Minibinder design against DNA-directed RNA polymerase II subunit 4

Target, from flowering plants (Mesangiospermae), possibly a single domain: MSGEEEENAAELKIGDEFLKAKCLMNCEVSLILEHKFEQLQQISEDPMNQVSQVFEKSLQYVKRFSRYKNPDAVRQVREILSRHQLTEFELCVLGNLCPETVEEAVAMVPSLKTKGRAHDDEAIEKMLNDLSLVKRFE

Starting binder: MSRRVRRLVRRIARRVFRRRLEELRAAGEFDDDEGEGFAGVYFPNDDGEPVLVILFIPFPDDEEMDRFADEFADLLAELQ

Computed backbone of the complex, before any changes:
Amino acid sequence: MSGEEEENAAELKIGDEFLKAKCLMNCEVSLILEHKFEQLQQISEDPMNQVSQVFEKSLQYVKRFSRYKNPDAVRQVREILSRHQLTEFELCVLGNLCPETVEEAVAMVPSLKTKGRAHDDEAIEKMLNDLSLVKRFE
Amino acid sequence: MSRRVRRLVRRIARRVFRRRLEELRAAGEFDDDEGEGFAGVYFPNDDGEPVLVILFIPFPDDEEMDRFADEFADLLAELQ
Repeated sequence: MSGEEEENAAELKIGDEFLKAKCLMNCEVSLILEHKFEQLQQISEDPMNQVSQVFEKSLQYVKRFSRYKNPDAVRQVREILSRHQLTEFELCVLGNLCPETVEEAVAMVPSLKTKGRAHDDEAIEKMLNDLSLVKRFE
Repeated sequence: MSRRVRRLVRRIARRVFRRRLEELRAAGEFDDDEGEGFAGVYFPNDDGEPVLVILFIPFPDDEEMDRFADEFADLLAELQ
């Protein structure tokens, strides 16, 4: 039983109930939380006293780990990744970790090489190149 | 979200983020005693599709992380 859970984690199996779920990248969550914080700043001189500990820690985390800050860049990243027939989970792993090489991308998301999928190395490299351009011109 | 699903999602997040976490620790940007994060899911109140969020949240124990995950899901649903 515990071994099956580790095998599922290694294969990125998150259960059938989440296969249709939308996933938010850290940069997308960051925009949501930052927008809320900005609204609080308009109402309060001390907005940090207006937010929960969960809000504060979450904002700190997503700002620290977000690879894209500009709202237009975040939108472009989602659009690029959406063109490559990824599950939402695979999309968010790649958008959060930003691998630089095909080898890194496959190591992070082994399911890309699952039999029957159309993710050859050229397609993955094209995707990574498009993402790198978004980061360069952000 | 059941405890079993949360544990599985956390193991997935740990495997996926392991390299990044090691880079941050080597750079001194991530304290070894901050613990490990989790990935969580929230469900919008408006009958929308469930949304999976992968977050690293450095909390020291599983019970605090479980409580945090519930509160985080509520927070995101409120902001949507």

All structures here were predicted, and every verdict on binding was computed from their interfaces rather than measured.

Trial 1 introduced V5->T, I57->V and M65->A, and ranked higher than the starting binder. In the first helix, T5 kept valine's packing on target F18 and added a hydrogen bond to target E17, as its similar shape and extra hydroxyl allow. On the second strand, V57 settled against target Y61 and F65, whereas isoleucine had only grazed Y61. Binder position 65 made no lasting contact either way. No change was isolated, and all three went into the template for subsequent trials.

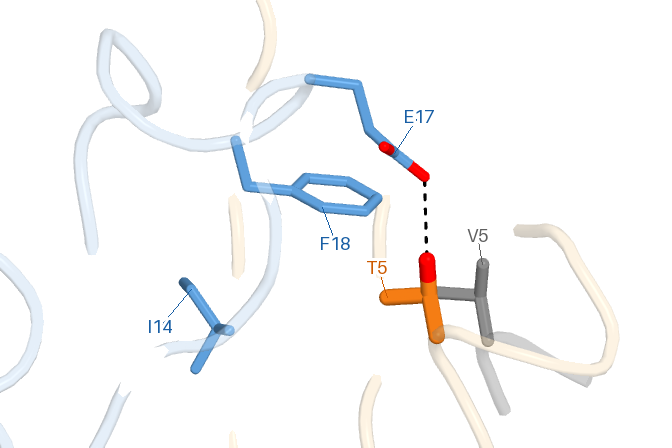
V5->T beside target I14, E17 and F18, with the old side chain gray, the new one orange and target residues blue. The close-ups each come from a single predicted structure, whose polar contacts are dashed; only those that persist from model to model count as bonds in the text.

Trial 2, Y42->P on the first strand, left predicted binding unchanged. Proline rested on target F18 as tyrosine had, suggesting that this contact did not need an aromatic ring. The template kept Y42.

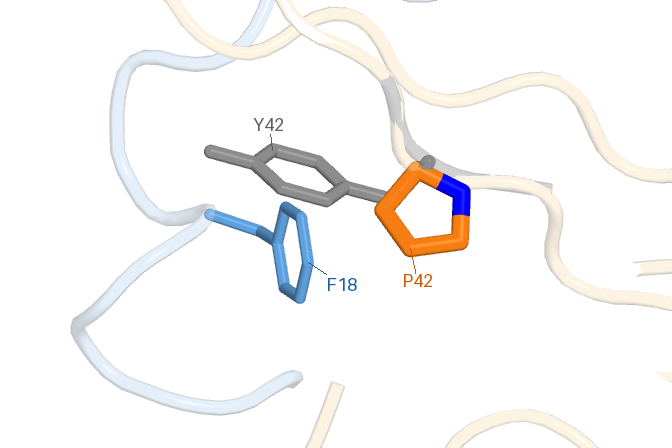
Y42->P beside target F18.

Trial 3 made the loop change F59->A and ranked level with the template, which was retained. Binder residues 59 and 57 lost their packing on target Y61, but binder P58 moved against that ring and may have compensated.

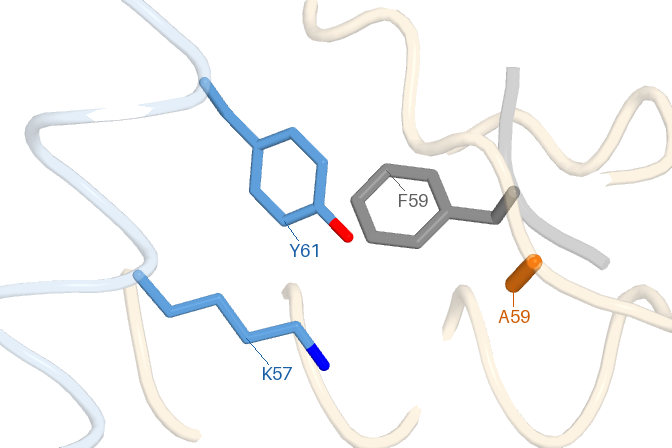
F59->A with target K57 and Y61.

Trial 4 combined L55->F, F72->L and L76->T, and ranked lower. The variant could not be placed reliably on the target. In the template's second helix, F72 had lain against target V29 and S58, while binder L55 and L76 only brushed the target. Shrinking F72 may have left a gap, though the other changes could have disturbed the fold.

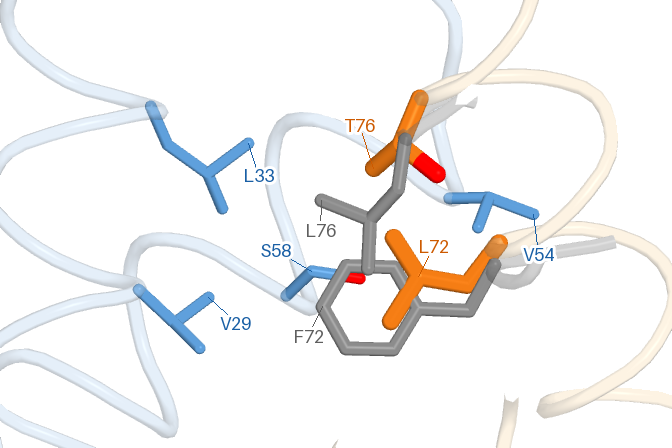
F72->L and L76->T near target V29, L33, V54 and S58.

Trial 5 paired Y42->N with L52->F, and predicted binding held steady. N42 still touched target F18. On the second strand, F52 preserved the backbone hydrogen bonds to target K22 and L24 and the packing on C23, and also reached target I14, F18 and F89. Binder I12 and F17 each lost a contact, perhaps offsetting this. Neither change was kept.

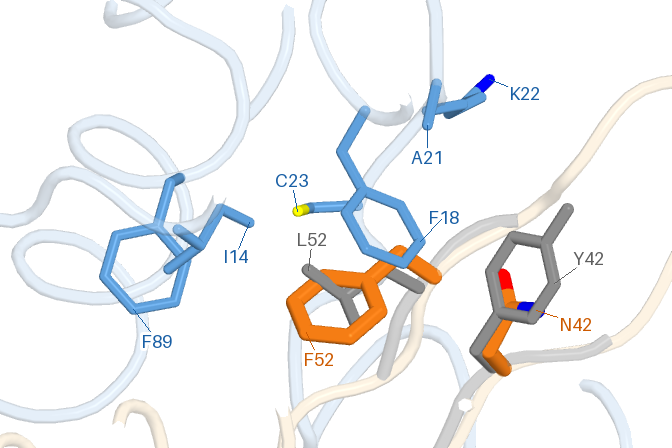
L52->F and Y42->N among target I14, F18, A21, K22, C23 and F89.

Trial 6 restored two starting residues, T5->V and A65->M, and predicted binding was reduced. No dependable binding pose emerged. Valine cannot make threonine's hydrogen bond to target E17, a plausible cost, but binder position 65 might also have mattered through the fold. I57->V alone therefore seemed insufficient to explain the first trial's gain.

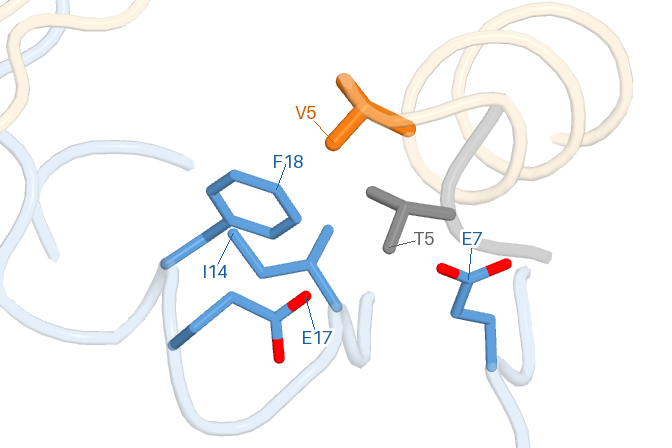
T5->V near target E7, I14, E17 and F18.

Trial 7, I54->A on the second strand, was predicted to destabilize the complex. The binder's placement became uncertain. Isoleucine had packed against target F89, and alanine probably lost that contact while offering nothing in return.

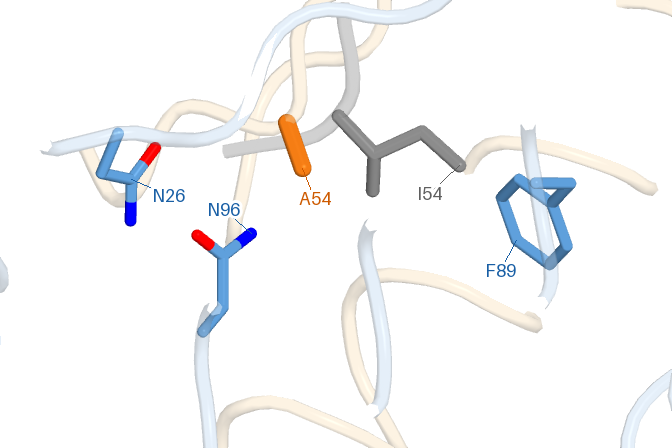
I54->A near target N26, F89 and N96.

Trial 8 introduced I54->S and F68->Y, with no clear shift in rank. S54 left target F89 but formed a hydrogen bond involving the backbone with target N96. In the second helix, F68 had packed on target K57 and S58; tyrosine packed on target V54 and K57 and hydrogen-bonded to S58. These polar contacts may have offset the loss at F89. The template stayed as it was.

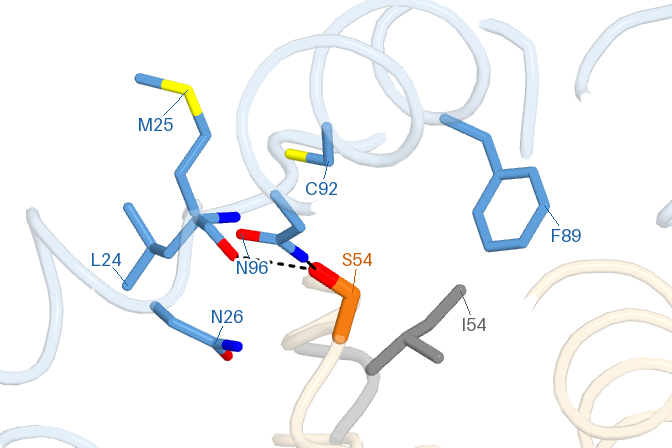
I54->S with target L24, M25, N26, F89, C92 and N96.

Trial 9 tried I54->L and F68->W, and predicted binding improved. Leucine maintained the packing on target F89, while the broader tryptophan ring lay against target V54 and S58. Elsewhere, binder R4 gained a salt bridge to target E5, and binder F56 replaced V57 against target F65. The credit could not be divided, and both changes entered the template.

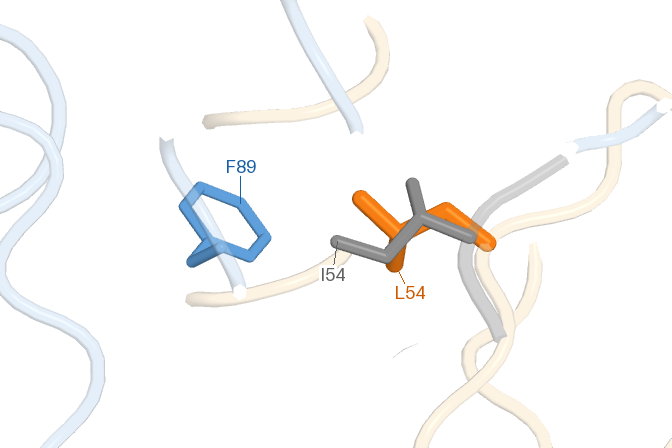
I54->L beside target F89.

Trial 10, L52->T with P58->A, ranked below the template. T52 kept the backbone hydrogen bond to target K22, but lost the one to L24 and leucine's packing on target C23 and F89. A short polar side chain seemed poorly suited to that nonpolar site. However, A58 also gave up proline's contact with target Y61, so either change could have contributed.

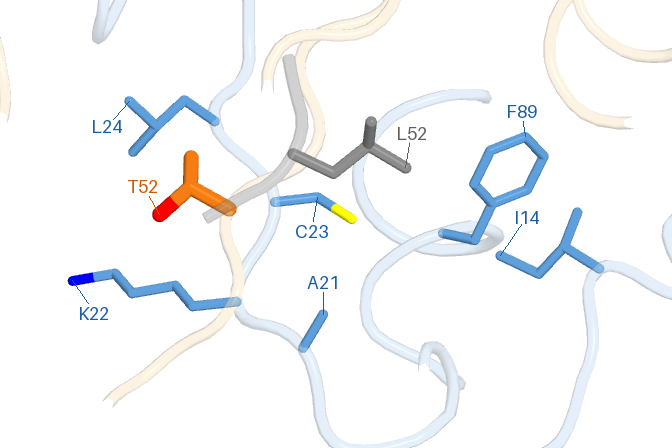
L52->T among target I14, A21, K22, C23, L24 and F89.

Trial 11 combined R7->P, R15->F and L52->M, and was predicted to destabilize the complex. M52 kept leucine's contacts and added target F18. In the first helix, P7 lost arginine's salt bridge to target E5, and F15 no longer packed on target A10. The bond from binder T5 to target E17 also disappeared. Since proline disrupts helices, the damage more likely arose there than at position 52.

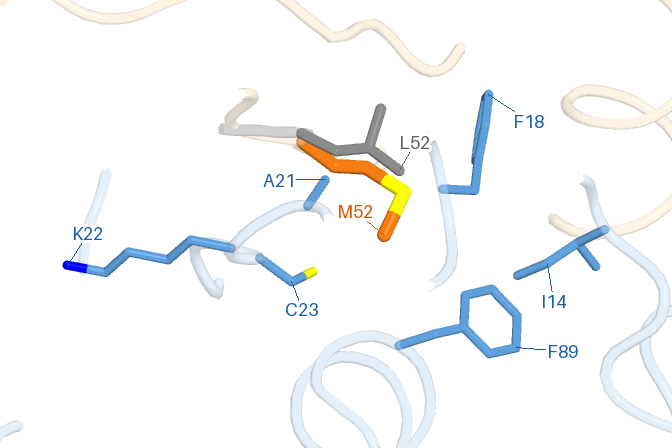
L52->M among target I14, F18, A21, K22, C23 and F89.

Trial 12 made the changes G35->P and Q80->L, and ranked much higher. The terminal glutamine had only skimmed target I32, whereas leucine packed on both target L24 and I32, a good match for those nonpolar side chains. Neither glycine nor proline held a contact at binder position 35, although proline may have stiffened the loop. Binder F17 also shifted from target L97 to F65. The pair, never tested separately, was carried forward.

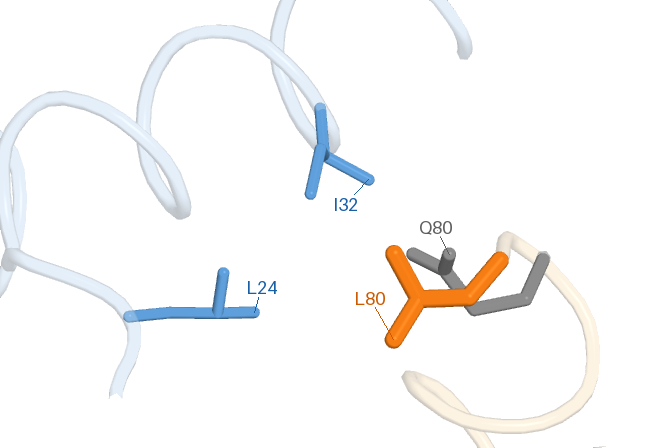
Q80->L with target L24 and I32.

Trial 13, E49->D with L52->Y, sharply reduced predicted binding. Binder position 49 stayed clear of the target. Y52 kept the backbone pairing and spread its packing from target C23 to F18, A21, K22 and F89, while binder R4 lost its salt bridge to target E5. Because phenylalanine had been tolerated earlier, burying tyrosine's hydroxyl was a possible cost, though E49->D could not be excluded.

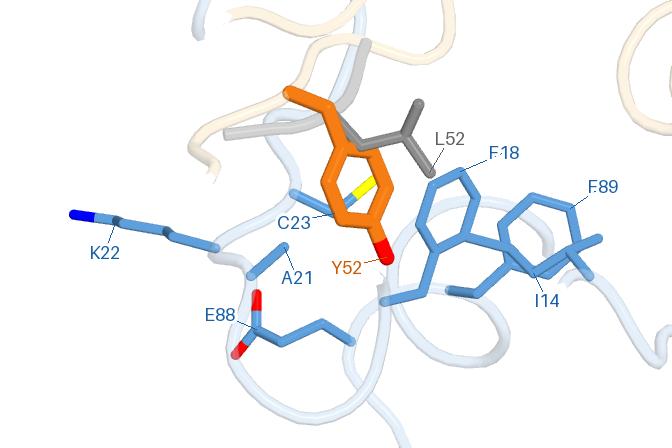
L52->Y among target I14, F18, A21, K22, C23, E88 and F89.

Trial 14 tested F56->E on the second strand and ranked far lower. Phenylalanine had packed on target Y61 and F65. Glutamate still touched Y61 and made a backbone-mediated hydrogen bond to it, but both it and binder F17 lost contact with F65. Placing a charge against this aromatic patch was probably unfavorable.

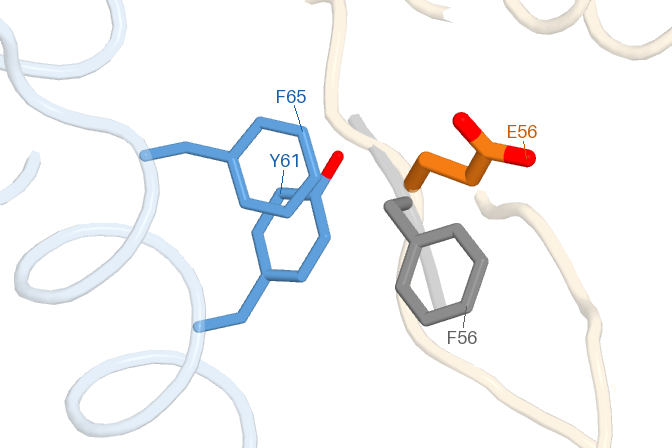
F56->E with target Y61 and F65.

Trial 15, F30->V in a loop, made little difference to predicted binding and was not adopted. Phenylalanine had covered target Y61, R64 and F65, while valine scarcely reached R64. That packing appeared dispensable, for reasons the contacts did not reveal.

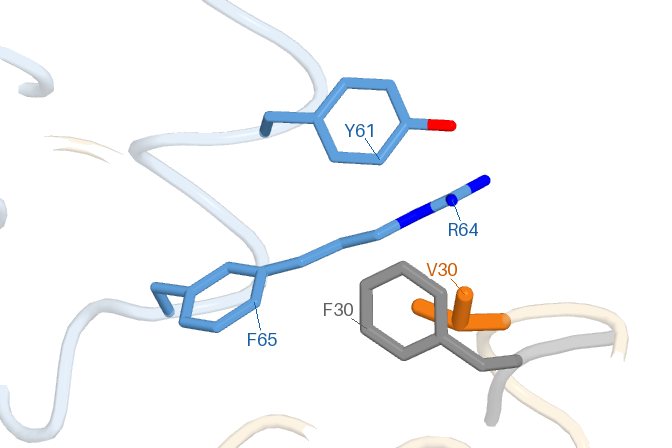
F30->V near target Y61, R64 and F65.

Trial 16 introduced F17->R, V51->I and F59->A, and was predicted to destabilize the complex strongly. In the first helix, F17 had packed on target F65 and N96, but arginine found no stable partner. I51 touched target L24 just as valine had, and binder position 59 made no contact either way. With F59->A previously neutral, exchanging the ring at 17 for a charge was the likeliest cause.

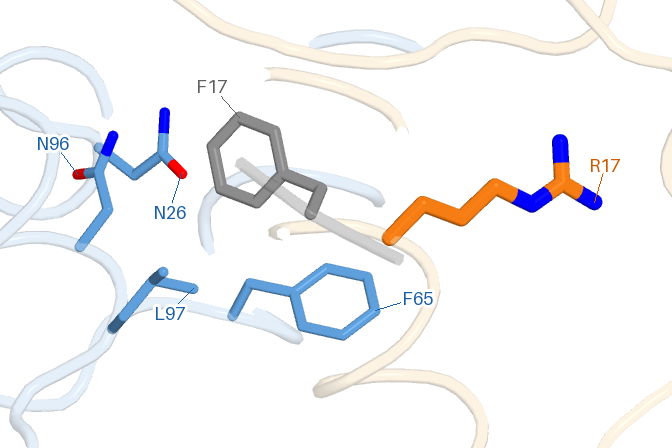
F17->R near target N26, F65, N96 and L97.

Trial 17 combined V16->A, R20->G and F30->R, and its rank fell steeply. The prediction gave no trustworthy arrangement of the complex. Binder V16 had packed on target V93 and L97, and binder R20 on target F65 and R67, despite sharing R67's charge. Trimming both probably removed support for the first helix, which glycine could weaken further. Binder R30 may also have been repelled by target R64.

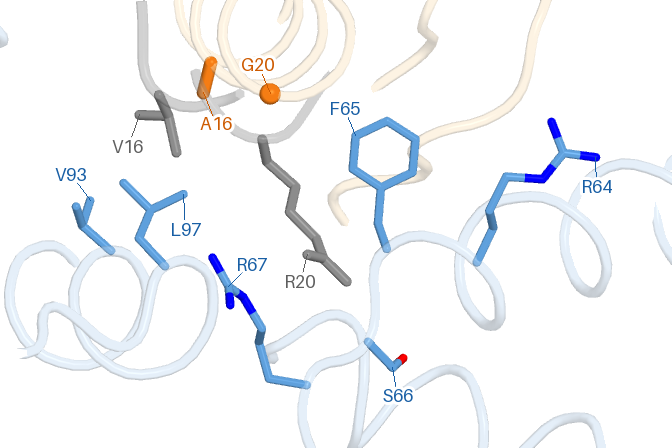
R20->G and V16->A laid onto the earlier design's pose, with target R64, F65, S66, R67, V93 and L97.

Trial 18, F56->A, improved predicted binding and became the template. Alanine gave up packing on target Y61 but still touched F65, and binder P35 gained a backbone-mediated hydrogen bond to Y61. Together with the glutamate result, this suggested that the site needed an uncharged residue rather than a large one, and that removing the ring made room for the loop.

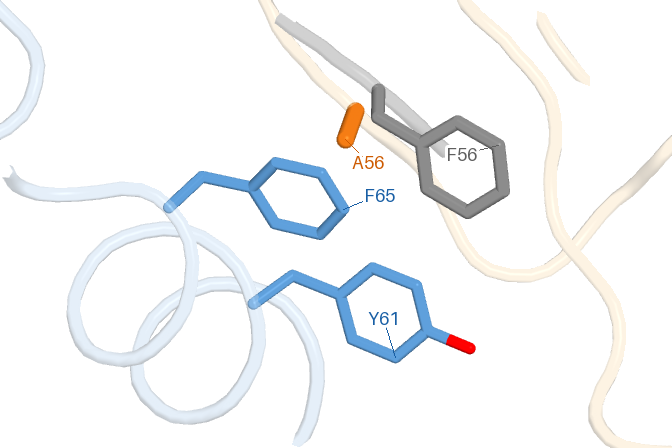
F56->A with target Y61 and F65.

The best design ranked far above the start and had a confidently predicted interface. It carried V5->T, G35->P, I54->L, F56->A, I57->V, M65->A, F68->W and Q80->L.

Final binder: MSRRTRRLVRRIARRVFRRRLEELRAAGEFDDDEPEGFAGVYFPNDDGEPVLVLLAVPFPDDEEADRWADEFADLLAELL

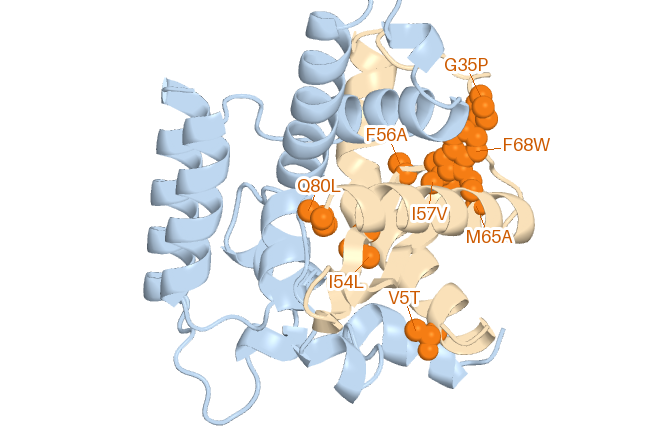
The final complex, with the target pale blue, the binder pale orange and side chains that differ from the start as orange spheres.

Overall, the predictions favored a binder strand paired with the backbone of target K22 and L24 through positions 50 and 52, with leucine at 52 and 54 against target F89. Phenylalanine was tolerated at 52, whereas variants with threonine, methionine or tyrosine ranked lower, each alongside other changes. Alanine was disfavored at binder position 54 but favored at 56, the clearest gain from a single change.

In the first helix, the predictions favored threonine at 5 beside target E17 and F18, arginines facing target E4 to E6, and nonpolar V16 and F17 against target V93, L97 and F65. At the binder's other end, they favored aromatic W68 and F72 over target V54 and S58, and leucine at 80 against target I32. Binder positions 30, 42 and 59 accepted smaller residues. The predictions argued against charge at binder position 56 and probably 17, and, less directly, against proline or glycine within the first helix and smaller side chains at 16 and 72.